# A nanobody interface on a phosphotyrosine phosphatase domain

The target is a protein containing a phosphotyrosine protein phosphatase I domain. The site considered here brings together helices, strands and loops from both ends of its chain, and the binder is a nanobody of 113 residues.

Target sequence: MNKTTKLPTALFVCVHNAGRSQMAEAFFNRLAKGKANALSAGTAPADAIDPTMVEAMREVGIDISGNKPKALTPDMVGQADVVVTMGCGAEGVCPATFVETEEWGLADPRGKPLPEVRTIRDEIRARVVELLNKVEHGNRSTR

Starting nanobody sequence: QVQLQESGGGLVQPGGSLRLSCAASGTIFRTSKMGWYRQAPGKERELVASIGVFGFTKYAESVEGRFTISRDNVKNTLYLQMNSLKPEDTAMYYCRDETYDSWGQGTQVTVSS

The predicted pose of the binder on its target:
């Protein structure tokens, strides 16, 4: 497989692809400014994005209302340089993959009031910023 | 075509430290998974440490806690900081671009009193 023109790609996976992984994908793609790419998927995707997640993201200027939850596919895994799982271990379903995998043990925002969703949203944003910094500069910072 | 050049090897006493560098040429460095391997005389080449595009690291059990892999994607350079060196760390150390399966020529590390 020729990877000389491929952007660094992260794949965000949660159970429903209706909250956590959708927020991560959206932050990543906005903040990467074309220098890296993200995909997202669910192991048991929901029918629609949760309205509270849509509202929380609109507060920071990102509209995810048009996104549709989708199932994880082998093609997505094949594109990824890292898989980030977001609570699937605690919920009993994580994809098995040969791709390097990092777990963000984030709480499920489904059914939570907006203030709690904001906390989860902001944690996701912070972790996305850290990932993007590693792509741009590497990890020369201290251990 | 990726070209890799290791440096920083040498002779050091047990308990000492060395820092290996691997200079990569080409714009594909930041999109490649990178690794350090070593081969002692009469032994198979073994993975020492690897680092992914997003900075995810893995270490051989024998070096964990003593060695640190890092990458500088601005300088296109891979590093291996080797602390608390032991005689059993004596080997030729190779830089590898895991994505394109390219190898450097190696740099010798010798740990001897």
């Amino acid at each position: 497989m020729n990877k000389t023109t491929k952007l660094p790609t992260a794949l965000f996976v949660c159970v429903h692809n209706a909250g956590r992984s959708q927020m991560a994908e959206a932050f990543f793609n906005r903040l990467a400014k074309g220098k890296a790419n993200a995909l997202s998927a669910g192991t048991a995707p929901a029918d629609a994005i949760d309205p509270t997640m849509v509202e929380a993201m609109r507060e920071v200027g990102i509209d995810i209302s048009g996104n549709k939850p989708k199932a994880l596919t082998p093609d997505m895994v094949g594109q990824a340089d890292v898989v980030v799982t977001m609570g699937c271990g605690a919920e009993g379903v994580c994809p098995a993959t040969f791709v390097e995998t990092e777990e963000w043990g984030l709480a499920d925002p489904r059914g939570k009031p907006l203030p709690e969703v904001r906390t989860i949203r902001d944690e996701i944003r912070a972790r996305v910023v850290e990932l993007l910094n590693k792509v741009e500069h590497g990890n020369r910072s201290t251990r | 075509q990726v070209q890799l050049q290791e440096s920083g090897g040498g002779l050091v006493q047990p308990g000492g430290s060395l820092r290996l560098s691997c200079a990569a040429s080409g714009t594909i460095f930041r999109t490649s998974k990178m690794g350090w391997y070593r081969q002692a005389p009469g032994k198979e080449r073994e993975l020492v440490a690897s680092i992914g595009v997003f900075g995810f690291t893995k270490y051989a059990e024998s070096v964990e806690g003593r060695f640190t892999i890092s990458r500088d994607n601005v300088k296109n350079t891979l590093y291996l900081q080797m602390n608390s060196l032991k005689p059993e760390d004596t080997a030729m150390y190779y830089c590898r671009d895991e994505t394109y399966d390219s190898w450097g020529q190696g740099t010798q590390v010798t740990v001897s009193s």

Every structure and every effect on binding described below comes from computation, with no experimental measurement behind it. Residues are numbered sequentially along each chain, without an antibody numbering scheme.

In the starting model, the nanobody's CDR1 and CDR2 loops meet the target around Pro8, Val82 and Glu100, while CDR3 rests against target Lys3. A stretch of nanobody framework, Arg71 to Asn73, lies along the target from Lys134 to Arg140, held by hydrogen bonds and a salt bridge. Each trial makes one change to the best design so far and is compared with that design.

## CDR2 between the target's strands and helices

The first trial changes phenylalanine 54 to serine, and the nanobody is predicted to bind worse. The phenylalanine ring sits in a largely hydrophobic pocket formed by target Pro8, Thr9, Ala10, Phe28, Asp81, Val82, Leu131 and Val135. With serine, no reliable binding arrangement emerges, probably because a small polar side chain leaves this pocket unfilled.

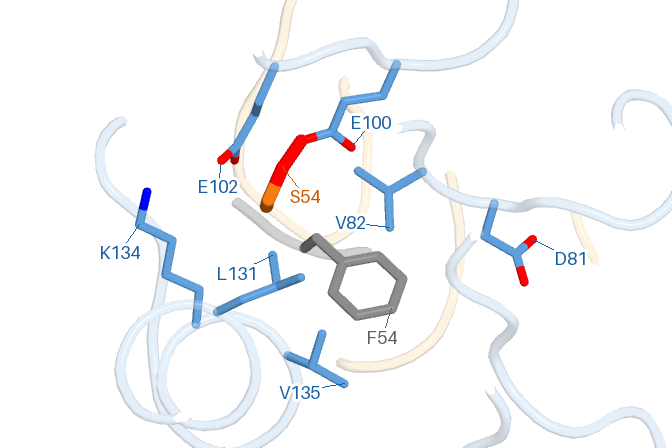
Phenylalanine 54 to serine near target Val82, Leu131 and Val135, with the old side chain in gray, the new one in orange and target residues in blue. Throughout, dashed lines are the polar contacts of just the one model drawn; only those that persist from model to model count as bonds in the text.

Changing glycine 52 to tryptophan also gives worse predicted binding. The glycine only grazes target Glu100, and the variant cannot be placed on the target with confidence. The bulky indole may need more room than this part of the loop offers.

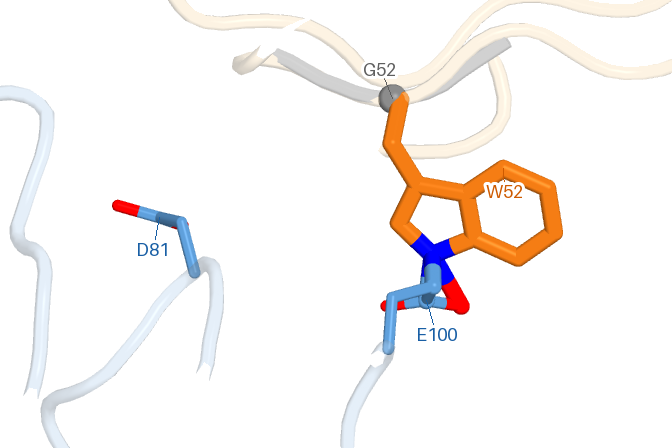
Glycine 52 to tryptophan, shown with target Asp81 and Glu100.

With phenylalanine 54 changed to leucine, the design is predicted to bind worse. Leucine is hydrophobic, yet the model no longer settles on a clear complex. The pocket seems to call for the reach or flat shape of the ring as well as its nonpolar character.

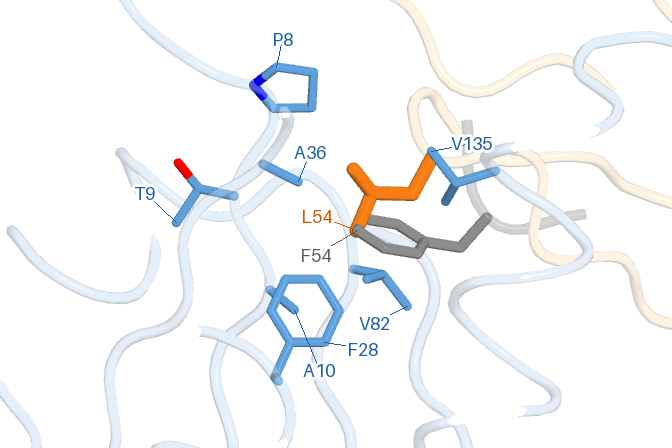
Phenylalanine 54 to leucine among target Pro8, Ala10, Phe28, Val82 and Val135.

Next, valine 53 to glycine weakens predicted binding. The valine rests on target Pro8, and without it the nanobody's placement becomes uncertain. Glycine removes that contact surface and may also loosen the loop that carries Phe54.

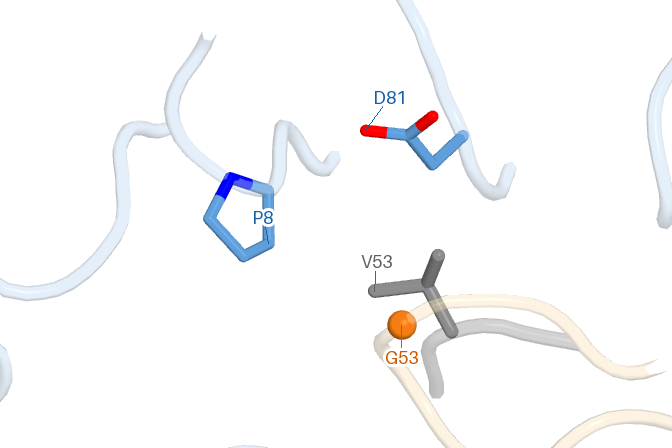
Valine 53 to glycine beside target Pro8 and Asp81.

When glycine 52 is changed to asparagine, the nanobody is predicted to bind better. Where glycine made only a glancing contact with target Glu100, asparagine forms a hydrogen bond to the backbone of target Asp81. Its amide appears compact enough to fit where tryptophan may not, while supplying a polar link. The change is carried forward.

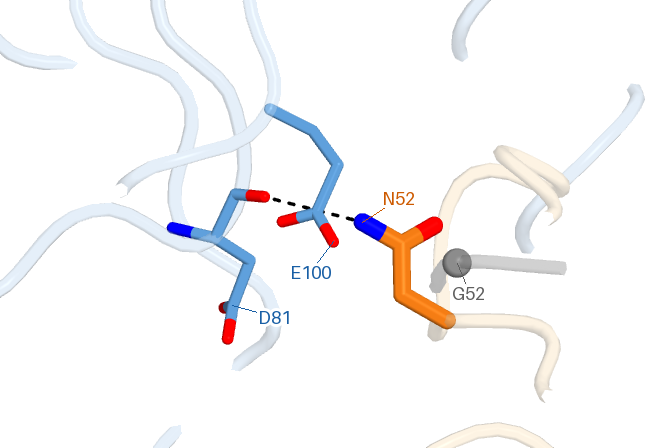
Glycine 52 to asparagine, with target Asp81 and Glu100 drawn alongside.

## CDR1 and CDR2 around target Pro8

Threonine 31 to phenylalanine, in CDR1, is predicted to make binding worse. The threonine lies against target Pro8, and the ring keeps that contact while extending to target Thr5 and Leu7. Wider contact brings no benefit here, and the contacts alone do not explain the decline.

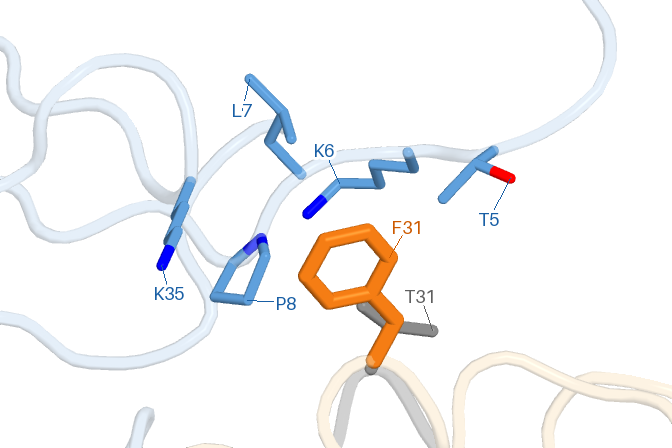
Threonine 31 to phenylalanine along the target segment from Thr5 to Pro8.

A change of threonine 31 to tryptophan leads to far worse predicted binding. In place of the threonine's contact with target Pro8, there is no dependable model of the interface. The two aromatic replacements together suggest that this position accommodates bulk poorly.

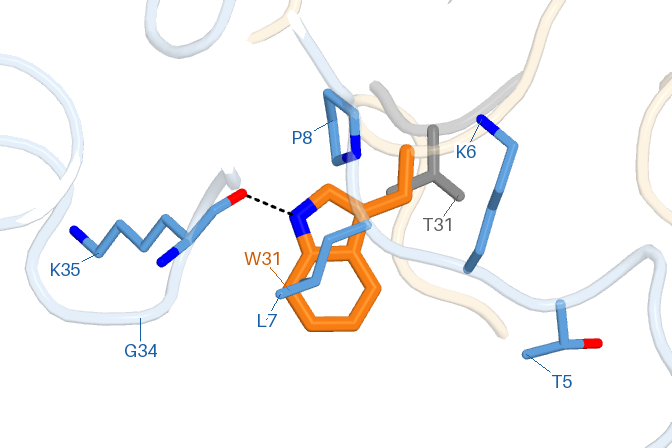
Threonine 31 to tryptophan near target Thr5, Leu7, Pro8 and Lys35.

With valine 53 changed to isoleucine, the design is predicted to bind far worse. In the best design so far, the valine touches both Pro8 and Asp81 of the target. Isoleucine adds just one carbon, yet the docking becomes unreliable. Since glycine also fared worse, a close fit to valine's size is a reasonable inference.

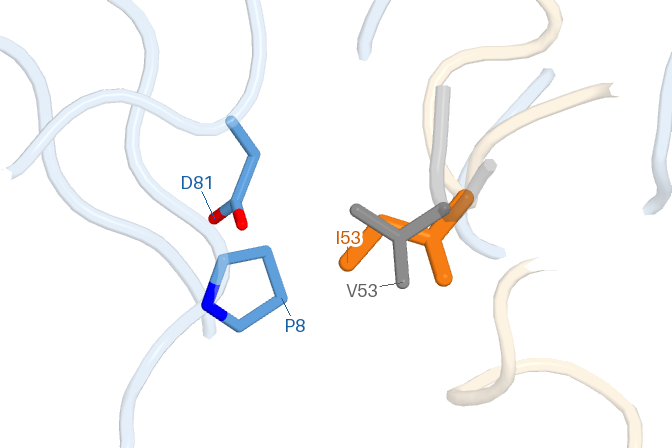
Valine 53 to isoleucine next to target Pro8 and Asp81.

Changing phenylalanine 54 to methionine yields a design predicted to bind worse. Methionine still reaches target Pro8, Thr9, Ala10, Val82, Leu131 and Val135, but gives up target Phe28 and Asp81. Nanobody Asn73 also loses its hydrogen bond to the backbone of target Lys134. The flexible side chain apparently fills the pocket less completely than the ring, in keeping with the serine and leucine trials.

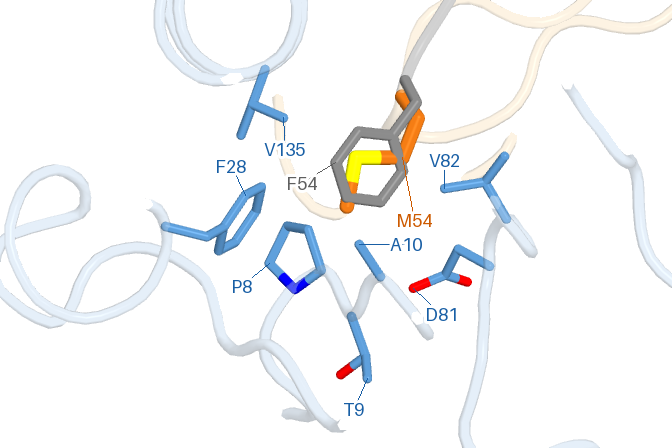
Methionine in place of phenylalanine 54, surrounded by target Pro8, Ala10, Phe28, Asp81, Val82 and Val135.

Predicted binding is far worse after asparagine 52 is changed to proline. Proline cannot donate the hydrogen bond that asparagine makes to the backbone of target Asp81, and no convincing complex is found. Because glycine supported a complex without that bond, proline's rigid ring may also be distorting the loop.

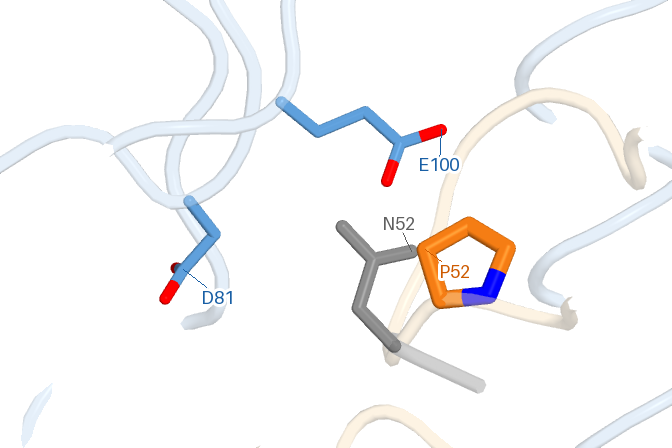
Asparagine 52 to proline, facing target Asp81 and Glu100.

For isoleucine 28 to phenylalanine, the prediction is again worse binding. This CDR1 isoleucine has no consistent contact with the target, whereas the ring reaches target Thr5. Elsewhere, nanobody Lys33 gains a salt bridge with target Glu100, while nanobody Asp72 loses its salt bridge with target Arg140. These distant effects suggest a shift across the interface that the new peripheral contact does not repay.

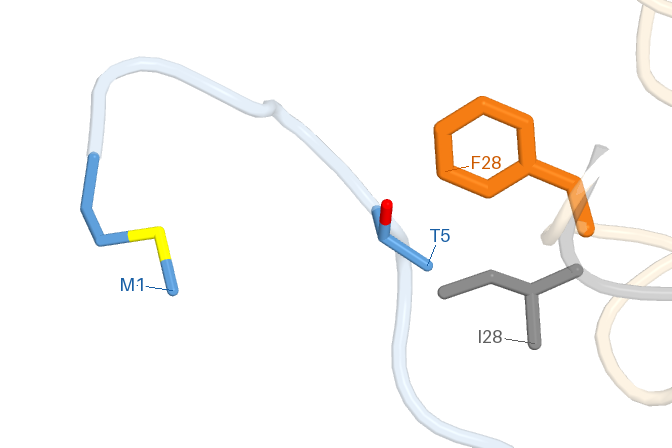
Isoleucine 28 to phenylalanine near target Met1 and Thr5.

## The end of the target's last helix and its neighbors

Glycine 55 to glutamate produces a nanobody predicted to bind far worse. The glycine just brushes target Asn139, and with glutamate the complex cannot be modelled confidently. Although the positive charge of target Lys134 is nearby, a carboxylate may be costly to enclose at this spot.

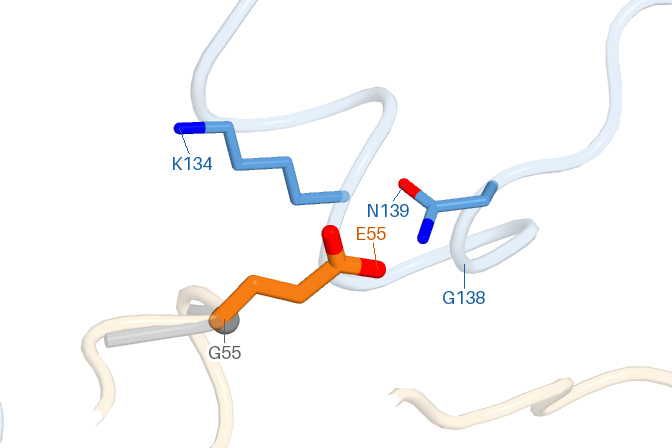
Glycine 55 to glutamate, shown with target Lys134, Gly138 and Asn139.

Changing glycine 55 to leucine gives a design predicted to bind far better. Leucine turns the marginal contact into packing against target Lys134, Gly138 and Asn139, and the neighboring nanobody Phe56 gains contact with target Thr101. The hydrogen bond from nanobody Asn73 to the backbone of target Lys134 is lost, so the predicted gain does not require it. Leucine probably fills an empty space and suits the hydrocarbon portion of the lysine side chain. It joins Asn52 in the best design so far.

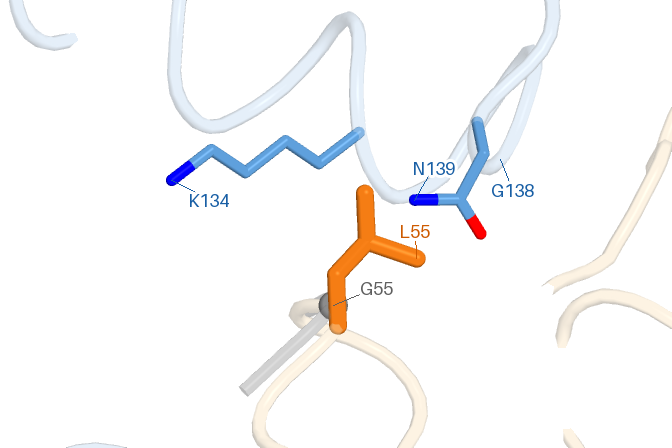
Glycine 55 to leucine beside target Lys134, Gly138 and Asn139.

In CDR1, arginine 30 to tyrosine is predicted to improve binding. The arginine places its positive charge close to that of target Lys35. Tyrosine instead lies against target Pro8, Lys35 and Val135 and forms a hydrogen bond to the backbone of Lys35. Relief of repulsion, added packing and the new bond may all contribute, though this trial cannot separate them. The tyrosine is retained.

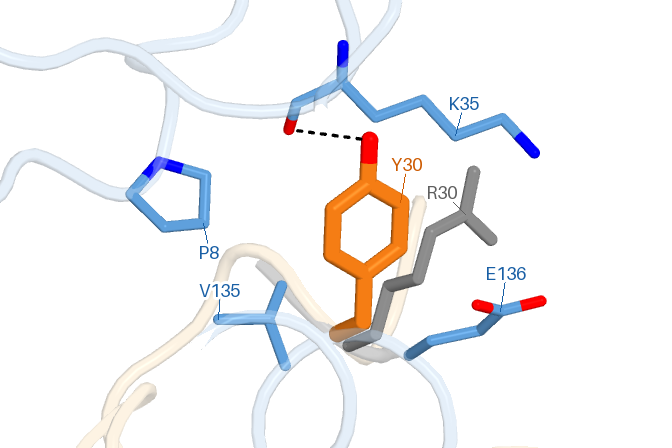
Arginine 30 to tyrosine among target Pro8, Lys35, Val135 and Glu136.

With isoleucine 51 changed to tyrosine, the nanobody is predicted to bind far worse. The isoleucine scarcely meets target Asn139, and the variant has no well-defined position on the target. So slight a contact explains little, but the larger ring may disturb the packing at the base of CDR2.

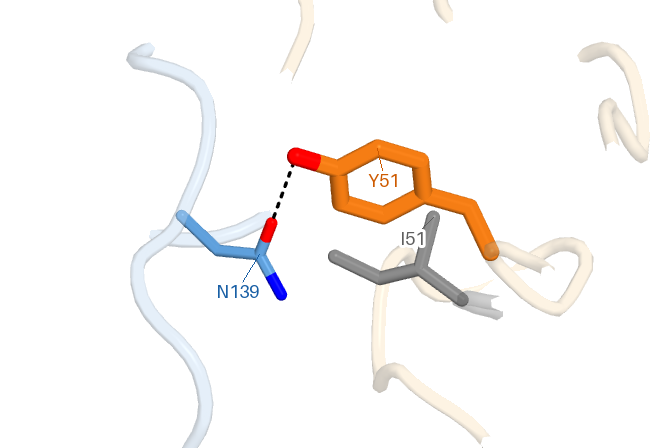
Isoleucine 51 to tyrosine, with target Asn139 drawn.

Leucine 55 to phenylalanine makes predicted binding far worse. Leucine's packing against target Lys134, Gly138 and Asn139 gives way to an uncertain complex. Taken with glycine and glutamate, this suggests a space that suits a medium-sized nonpolar side chain but not a broad, rigid ring.

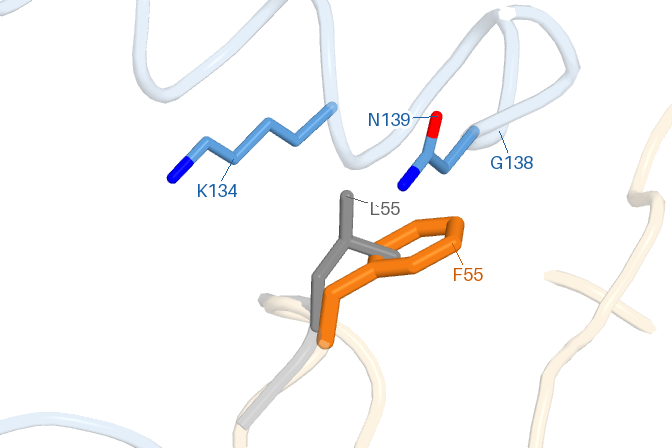
Leucine 55 to phenylalanine near target Lys134, Gly138 and Asn139.

## The complex as a whole

The best design overall combines glycine 52 to asparagine, glycine 55 to leucine and arginine 30 to tyrosine. It is predicted to bind far better than the starting nanobody, and its interface is modelled with confidence.

Final nanobody sequence: QVQLQESGGGLVQPGGSLRLSCAASGTIFYTSKMGWYRQAPGKERELVASINVFLFTKYAESVEGRFTISRDNVKNTLYLQMNSLKPEDTAMYYCRDETYDSWGQGTQVTVSS

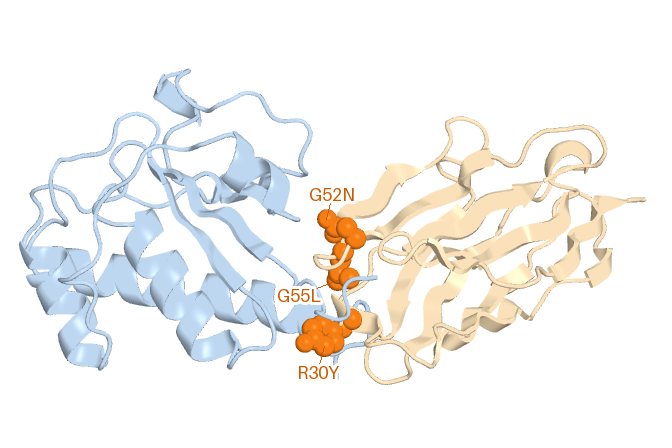
The whole final complex, with the target in pale blue, the nanobody in pale orange and the side chains that differ from the start as orange spheres.

## What the target asks of a binder

The predictions favor an interface centered on CDR2. Phenylalanine at nanobody position 54 fills the pocket lined by target Pro8, Ala10, Phe28, Val82, Leu131 and Val135, and valine at 53 fits against target Pro8 and Asp81. On either side, they favor a compact hydrogen-bond donor, asparagine, at 52 for the target's Asp81 backbone, and a medium-sized aliphatic residue, leucine, at 55 against target Lys134, Gly138 and Asn139. In CDR1, tyrosine at 30 offers both a ring and a hydroxyl near target Lys35, and the small threonine is preferred at 31.

Other contacts support this core in the final model, although no trial changes the residues that make them. Nanobody Phe56 lies against target Val82, Glu100 and Thr101, and nanobody Lys58 forms a salt bridge with that glutamate. The framework from Ser70 to Val74 follows the target from Val135 to Arg140, with backbone hydrogen bonds and a salt bridge between nanobody Asp72 and target Arg140.

The predictions argue against serine, leucine or methionine at nanobody position 54, glycine or isoleucine at 53, proline at 52, glutamate at 55 and arginine at 30. They also disfavor the aromatic residues tried at 28, 31, 51, 52 and 55, so added bulk is expected to help only where its shape and chemistry match the neighboring target surface.